User: Which surface of the target does this minibinder cover? The target is a PAW domain-containing protein from the Terrabacteria group.

Target sequence: MDVQKFREVLKELNETEIEYDYGIEMCWKEEVEILSEDIPSTVEYLKNECTADEFVWISEIIDDLAEKTRSRELVECYKSLMGKFPEESKRYHVDFCIECAEDFLEDTVKDFDSNQPLNKRGKK

Starting binder: SLSPEERAAQRVIDQAILAELREEIHKIDPSDTKAKEKLSEIIVKIAKLYRAEGLSKTARKHLMFLIIKLVKM

This is the structural model for those sequences.
């Protein structure tokens, strides 16, 4: 994972005007590219070095990461960070962001396992 | 799933929501003693909108961006 480039993209995103949709969306696209290039490296970064601010910025694109990578390892790793950052998770609705990401994983499994019984959607 | 007409109508609604919120944010005077209270009220409003059914994925992402920017102000 190119950590320096990732932090530069987040700095640019933070400095982008709220009305500049194109610039914001390009930053999101760059984040997804950087974080998806080497999944094991990204997982290691999330476990050991991810800051609270980075955790929050990633919540915007965790569903795009799931859509692109279909990586349960990456999504579960990110989800585990909610325990490290409980106030940020509540304030920024990270649980909803993760639900959106998990739909990309479940839809793939559901397509292949159409005869399987109910998954555990109602366990909350 | 939305029809093309319903998607076009939703995009208009989404743009109006974002424009209104952006305008409310720009009206906050940072030197106002009530600035933090006004920001908190906008964050609550955005949080309610964020979960609204029919809101496009892109619009939800821009609402989250607004929350992040407001908390950092």
């Amino acid at each position: 994972m190119d950590v320096q480039k990732f932090r530069e993209v987040l700095k640019e995103l933070n400095e982008t005007e709220i009305e500049y949709d194109y610039g914001i969306e390009m930053c999101w696209k760059e984040e997804v590219e950087i974080l998806s290039e080497d999944i094991p490296s990204t997982v290691e970064y999330l476990k050991n070095e991810c800051t609270a601010d980075e955790f929050v910025w990633i919540s915007e694109i965790i569903d795009d990461l799931a859509e692109k990578t279909r990586s349960r390892e990456l999504v579960e790793c990110y989800k585990s960070l909610m325990g490290k950052f409980p106030e940020e998770s509540k304030r920024y609705h990270v649980d909803f962001c993760i639900e959106c990401a998990e739909d990309f994983l479940e839809d793939t499994v559901k397509d292949f396992d159409s005869n399987q019984p109910l998954n555990k959607r109602g366990k909350k | 799933s939305l029809s093309p007409e319903e998607r076009a109508a939703q995009r208009v609604i989404d743009q109006a929501i974002l424009a209104e919120l952006r305008e409310e944010i720009h009206k906050i005077d940072p030197s106002d003693t009530k600035a933090k209270e006004k920001l908190s009220e906008i964050i609550v409003k955005i949080a309610k909108l964020y979960r609204a059914e029919g809101l496009s994925k892109t619009a939800r992402k821009h609402l989250m961006f607004l929350i992040i920017k407001l908390v950092k102000m």

Advisor: It covers a mostly helical face where hydrophobic side chains, including the target's Ile18, Trp28, Trp57, Tyr92 and Phe96, lie among acidic ones such as Asp53, Glu60, Asp63 and Asp64. The binder's third helix makes most of the contacts, flanked by helices 1 and 2. All structures and outcomes here are computed, with each verdict resting on a predicted interface rather than an experiment.

User: Each variant is compared with the parent sequence, the best design so far. What happens with His26 to Phe, Tyr50 to Leu and Lys69 to Asn?

Advisor: This variant scores below the parent sequence. Originally, His26 hydrogen-bonds to target Glu19, Tyr50 rests on target Phe96, and Lys69 bonds to the target backbone at Asn14 and Thr16. The variant cannot be placed reliably, so its contacts are unknown and no single substitution can be blamed.

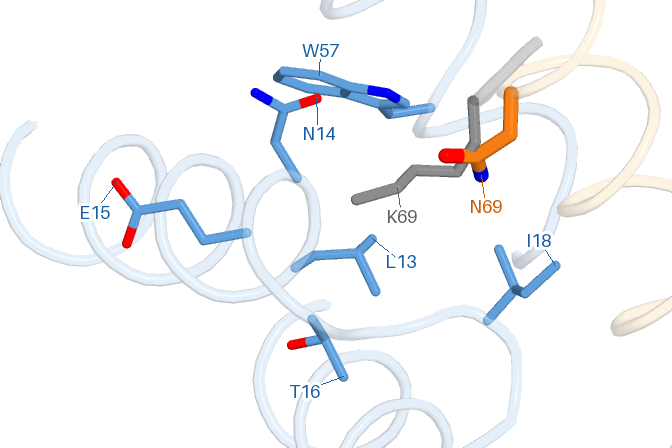
Lys69 to Asn near target Asn14 and Thr16, with the old side chain gray, the new one orange and target residues blue. Dashes in these pictures mark polar contacts in a single prediction; a bond that most other predictions lack is treated as absent in the text.

User: What about Arg22 to Phe, His62 to Gln and Val71 to Tyr?

Advisor: Together they score about level with the parent sequence, which stays. Phe22 loses the salt bridge to target Asp21, and Gln62 only grazes target Trp28, while Tyr71 still meets target Arg91 and Tyr92. New packing from helix 2 onto target Tyr92 and His93 may offset the losses.

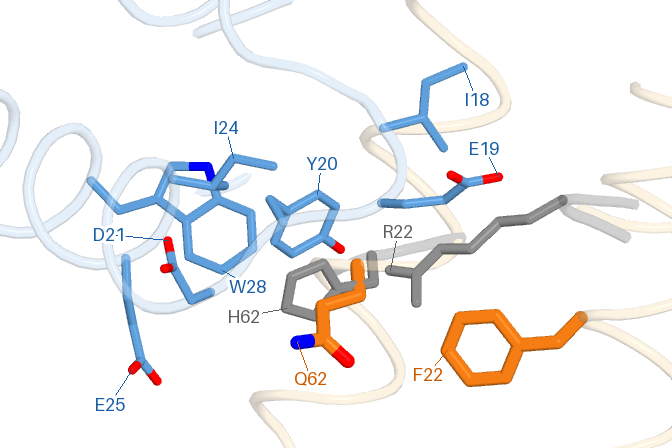
His62 to Gln and Arg22 to Phe, with target Ile18, Asp21 and Trp28.

User: And Arg51 to Glu, in helix 2?

Advisor: It is computed to be neutral. The hydrogen bond to target His93 and the salt bridge to target Asp95 both disappear, suggesting that they contribute little here.

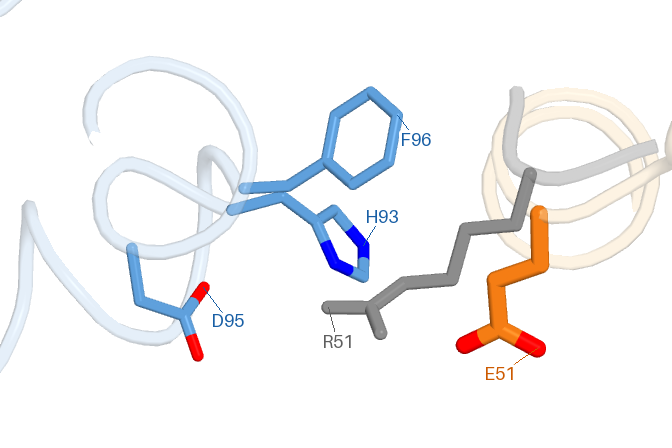
Arg51 to Glu beside target His93, Asp95 and Phe96.

User: How does Lys57 to Leu fare?

Advisor: Predicted binding is essentially unchanged. This helix 3 position trades salt bridges with target Asp63, Asp64 and Glu67 for a backbone hydrogen bond with target Ser114. Surface salt bridges compete with water, which may explain the low cost.

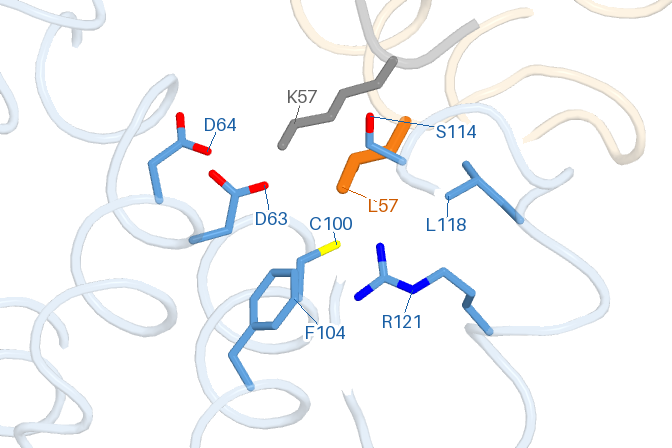
Lys57 to Leu with target Asp63, Asp64 and Ser114.

User: Suppose we combine His26 to Ala, Ala47 to Gln and Met64 to Asn.

Advisor: The variant scores much like the parent sequence. Ala26 lets go of target Glu19, and Asn64 keeps target Glu60 but loses Tyr92. In possible compensation, Gln47 hydrogen-bonds to the backbone of target Arg91 and lies against His93.

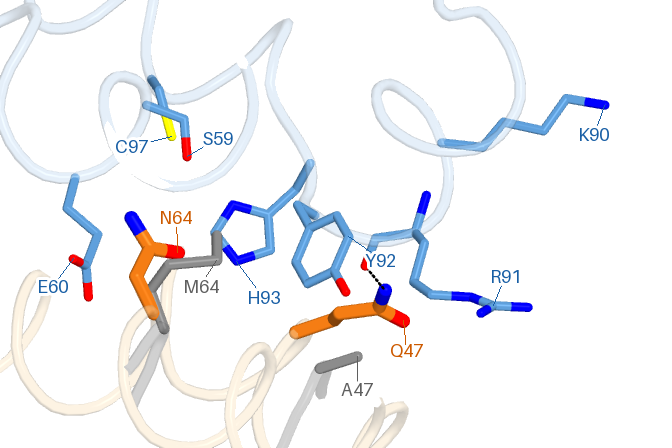
Met64 to Asn and Ala47 to Gln, with target Glu60, Arg91, Tyr92 and His93.

User: What do Lys61 to Arg and His62 to Ile do?

Advisor: They are predicted to weaken binding. In helix 3, Arg61 preserves the salt bridges to target Asp63 and Asp64. Ile62, however, loses histidine's hydrogen bond to target Glu25 and most of its packing. Glutamine also gives these up in a variant that holds level, so that loss alone is an uncertain explanation.

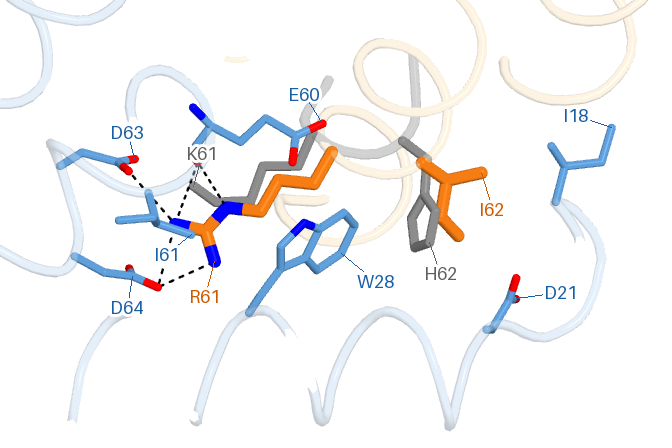
Lys61 to Arg and His62 to Ile near target Trp28, Asp63 and Asp64.

User: How about Lys57 to His?

Advisor: It makes no appreciable computed difference. Histidine hydrogen-bonds to target Asp63 in place of lysine's salt bridges, again suggesting that this positive charge is dispensable.

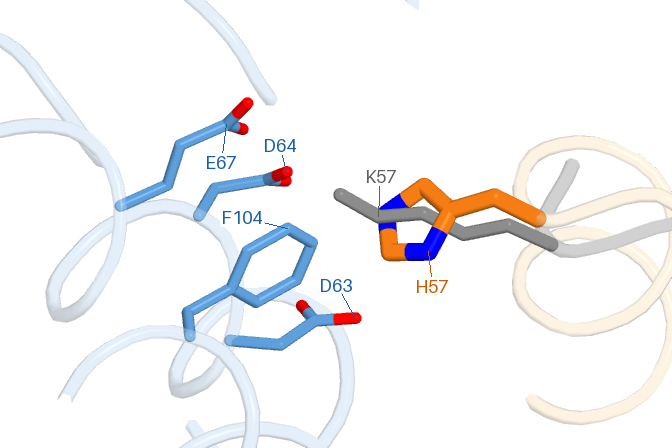
Lys57 to His facing target Asp63, Asp64 and Glu67.

User: And Val71 to Leu?

Advisor: This scores far above the parent sequence and replaces it. Near the end of helix 3, leucine touches the same target residues as valine, Arg91 and Tyr92, but its longer reach probably fits them more snugly. Binder Ser40 also gains hydrogen bonds to target Arg91 and His93, while helix 1 loses polar contacts.

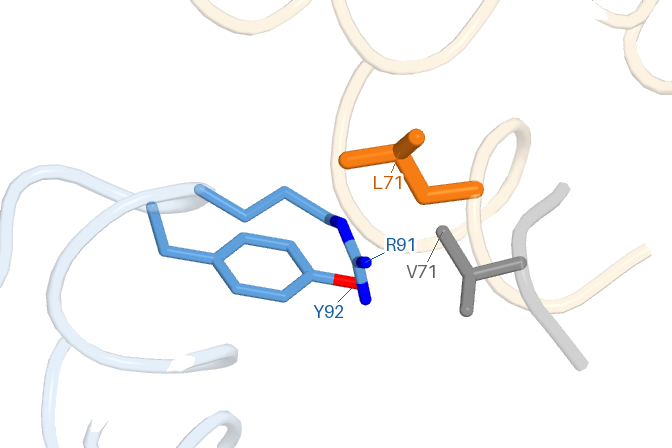
Val71 to Leu against target Arg91 and Tyr92.

User: With Leu71 in place, what follows from Ala47 to Leu, Tyr50 to Met and Phe65 to Ile?

Advisor: The combination is computed to be strongly unfavorable. Ile65, midway along helix 3, keeps target Leu13 and Trp57 but loses Ile18, Ile24 and Trp28. Met50 loses target Cys100, and Leu47 adds bulk beside target His93. Either thinner packing or crowding could be responsible.

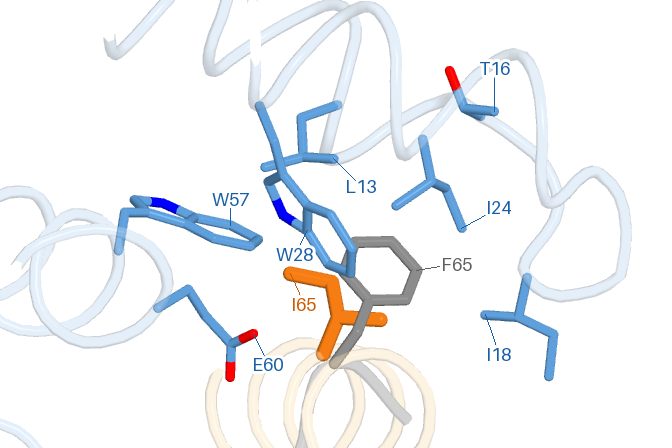
Phe65 to Ile among target Leu13, Ile18, Ile24, Trp28 and Trp57.

User: What of Glu53 to Val, Phe65 to Lys and Lys69 to Ala?

Advisor: These score on a par with the parent sequence. Lysine's long hydrocarbon stem at 65 covers much of the ring's patch, and its amine pairs with target Glu60. That may balance the hydrogen bonds to the target backbone that Ala69 cannot make. Binder position 53 has no lasting contact either way.

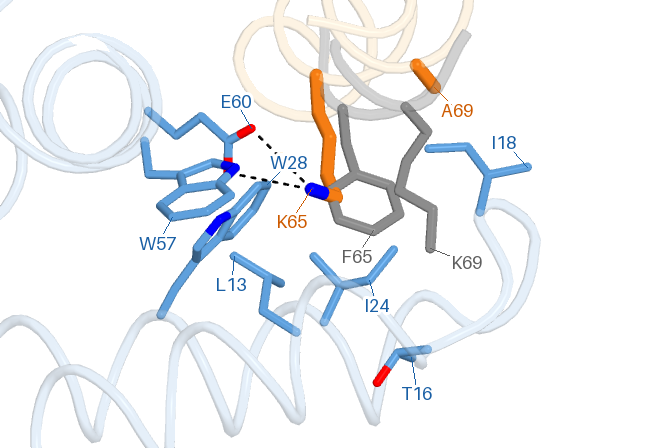
Phe65 to Lys and Lys69 to Ala, with target Ile18, Trp28 and Glu60.

User: Then Tyr50 to Lys with His62 to Phe?

Advisor: Binding is predicted to weaken. Phe62 keeps histidine's packing partners but cannot hydrogen-bond to target Glu25, and Lys50 gives up tyrosine's contact with target Phe96. Either loss could matter.

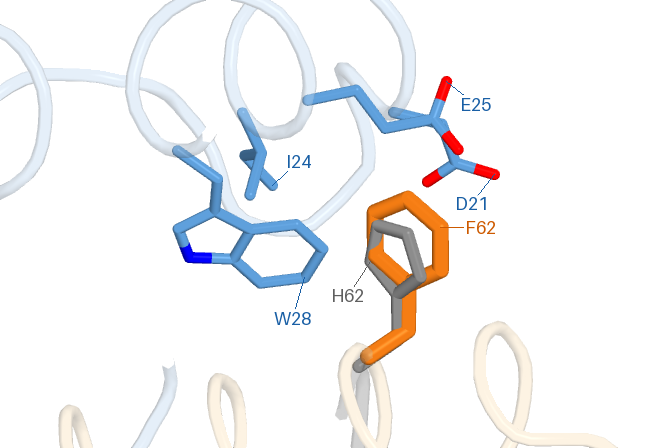
His62 to Phe beside target Asp21, Ile24, Glu25 and Trp28.

User: How do Val44 to Thr and Ala47 to Tyr compare?

Advisor: They score far below the parent sequence. Thr44 loses valine's contact with target His93, while Tyr47 leaves target Phe96 for His93 and the Arg91 backbone. The binder shifts on the target, perhaps because helix 2 must accommodate a large ring in place of a methyl group.

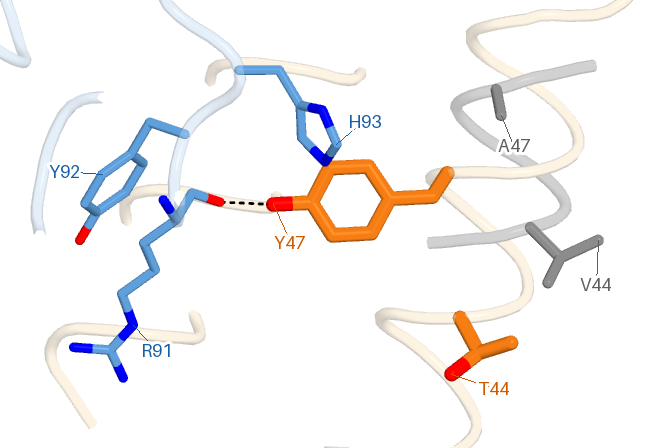
Ala47 to Tyr and Val44 to Thr near target Arg91 and His93, with the old binder laid onto the new pose.

User: What about Ala47 to Glu and Lys57 to Gly?

Advisor: The pair is computed to be unfavorable. Glu47 exchanges target Phe96 for His93, and Gly57 forms none of lysine's salt bridges. Since leucine and histidine are tolerated at 57, glycine's poor helix propensity or the new charge at 47 seems a likelier cause than the missing bridges.

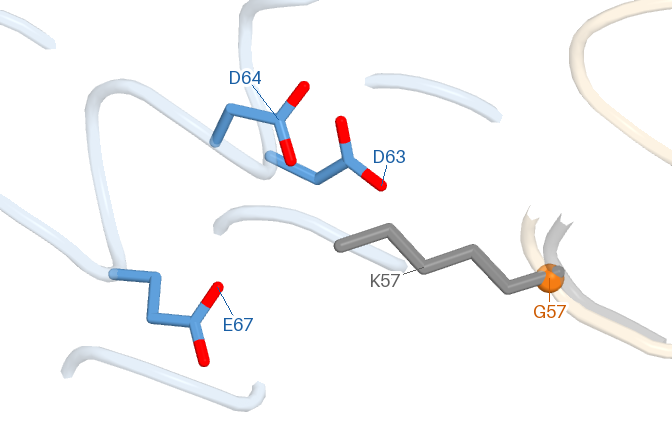
Lys57 to Gly opposite target Asp63, Asp64 and Glu67.

User: And Lys72 to Gln?

Advisor: It is predicted to weaken binding greatly. At the end of helix 3, lysine pairs with target Asp53 and lies along Trp57, whereas glutamine offers only a hydrogen bond to target Asn14. As the sole substitution, it points to the value of combining charge and packing here.

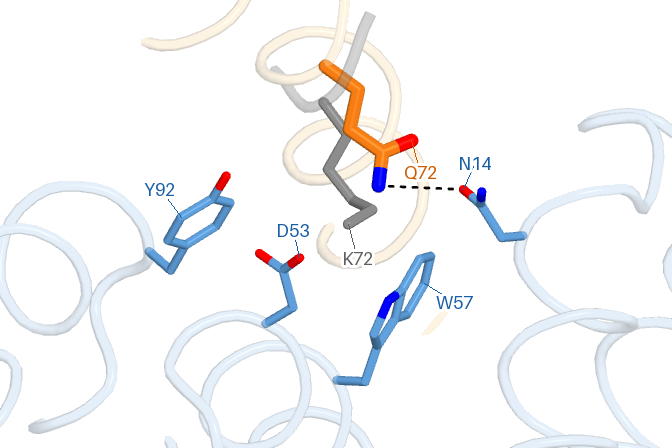
Lys72 to Gln with target Asn14, Asp53 and Trp57.

User: What does Arg51 to Lys do?

Advisor: The score hardly moves. Lysine keeps the salt bridge to target Glu99, drops the one to Asp103 and touches Phe96. As with glutamate, the position appears permissive.

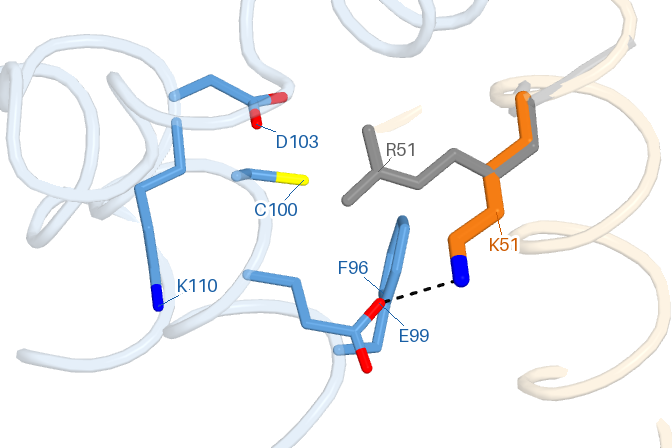
Arg51 to Lys near target Phe96, Glu99 and Asp103.

User: How about Lys57 to Arg with Phe65 to Val?

Advisor: This variant scores above the parent sequence, and both substitutions are carried forward. Arg57 retains the salt bridges to target Asp63, Asp64 and Glu67 and adds packing against Phe104. Val65, though smaller than phenylalanine, still reaches target Ile18, Ile24, Trp28 and Trp57. Their contributions cannot be separated.

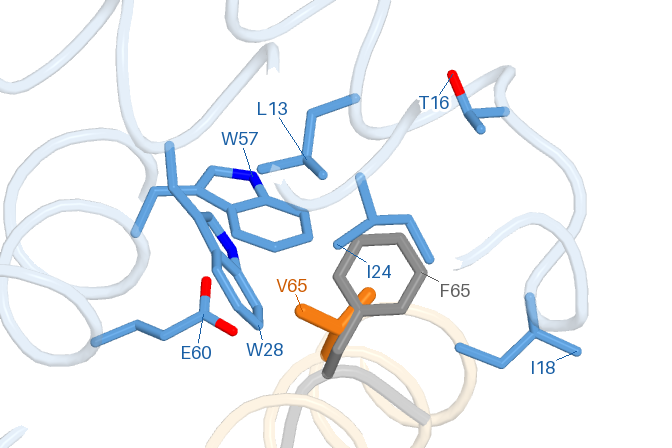
Phe65 to Val among target Ile18, Ile24, Trp28 and Trp57.

User: What happens with Leu71 to Gln?

Advisor: It is computed to be highly unfavorable. Glutamine still touches target Arg91 and Tyr92, so the contact partners alone do not explain it. Probably a polar amide suits the tyrosine ring and arginine stem less well than leucine does.

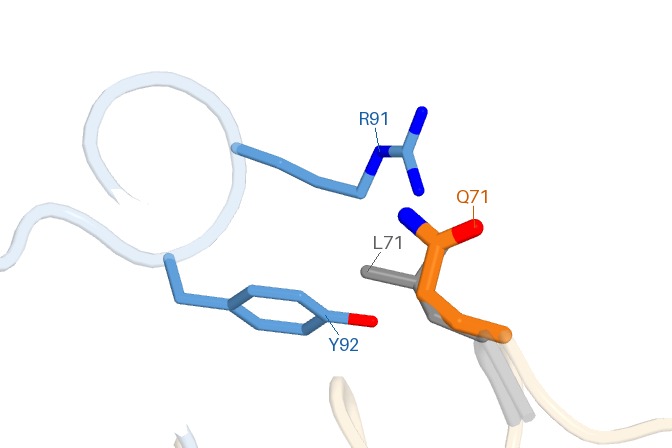
Leu71 to Gln against target Arg91 and Tyr92.

User: And Ser1 to Phe together with Leu71 to Gln?

Advisor: That also scores far below the parent sequence. Binder residue 1 makes no stable contact with the target in either form, and Gln71 has the same neighbors as before. Glutamine alone appears sufficient to explain the drop.

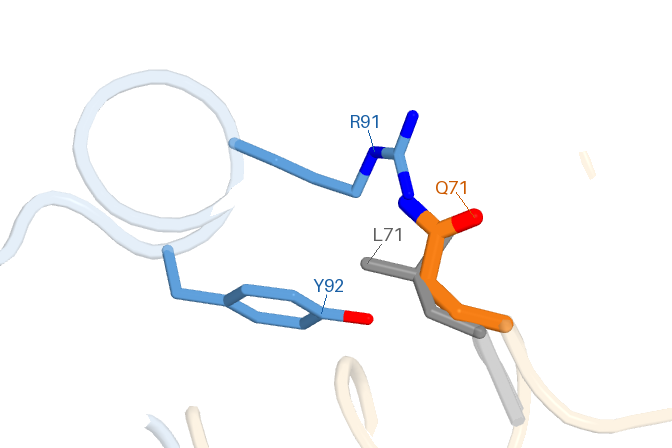
Leu71 to Gln in the double variant, beside target Arg91 and Tyr92.

User: What about Glu20 to Ala, Val44 to Phe and Ile46 to Val?

Advisor: They are predicted to strengthen binding, and all are kept. Phe44 extends valine's contact with target His93 to Phe96, while binder positions 20 and 46 stay off the interface. Aromatic packing is a plausible cause, but no variant isolates it. Binder Arg22 regains contacts and Ser40 loses its hydrogen bonds, an exchange also seen in several lower-scoring variants, so it explains little.

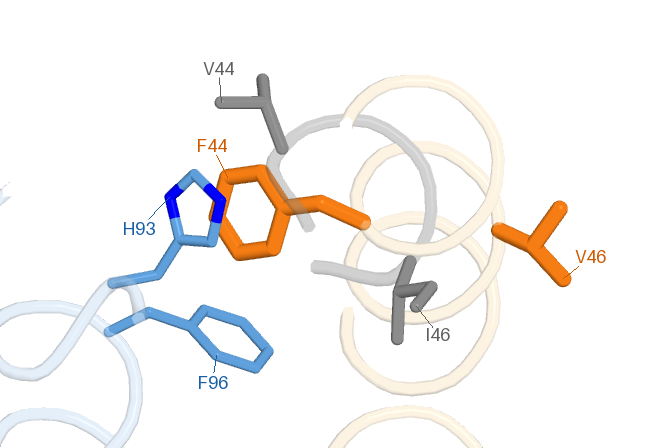
Val44 to Phe and Ile46 to Val, with target His93 and Phe96.

User: Which design ranks highest overall?

Advisor: That variant, which scores far above the start and has a confidently predicted interface. It carries Glu20 to Ala, Val44 to Phe, Ile46 to Val, Lys57 to Arg, Phe65 to Val and Val71 to Leu.

Final binder: SLSPEERAAQRVIDQAILAALREEIHKIDPSDTKAKEKLSEIIFKVAKLYRAEGLSRTARKHLMVLIIKLLKM

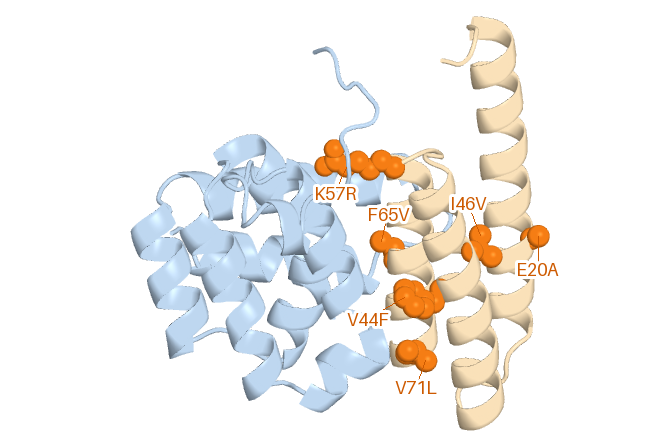
The final complex, with the target pale blue, the binder pale orange and side chains that differ from the start as orange spheres.

User: So what does this target want from a binder?

Advisor: The predictions most clearly favor leucine at binder position 71, against target Arg91 and Tyr92, and lysine at 72, against target Asp53 and Trp57. Glutamine at either is heavily penalized.

Elsewhere on helix 3, the best model places Val65 and Ile68 on the hydrophobic patch around target Trp57, points Arg57 and Lys61 at target Asp63 and Asp64, and bonds His62 to target Glu25. On helix 2, it sets Phe44 against target His93 and Phe96. These preferences rest on contacts or combined substitutions, so they are less certain.

Binder positions 51 and 57 tolerate varied side chains. The predictions suggest caution with glycine at 57, hydrophobic replacements for His62, and leucine, tyrosine or glutamate at 47, although each appears only alongside other substitutions.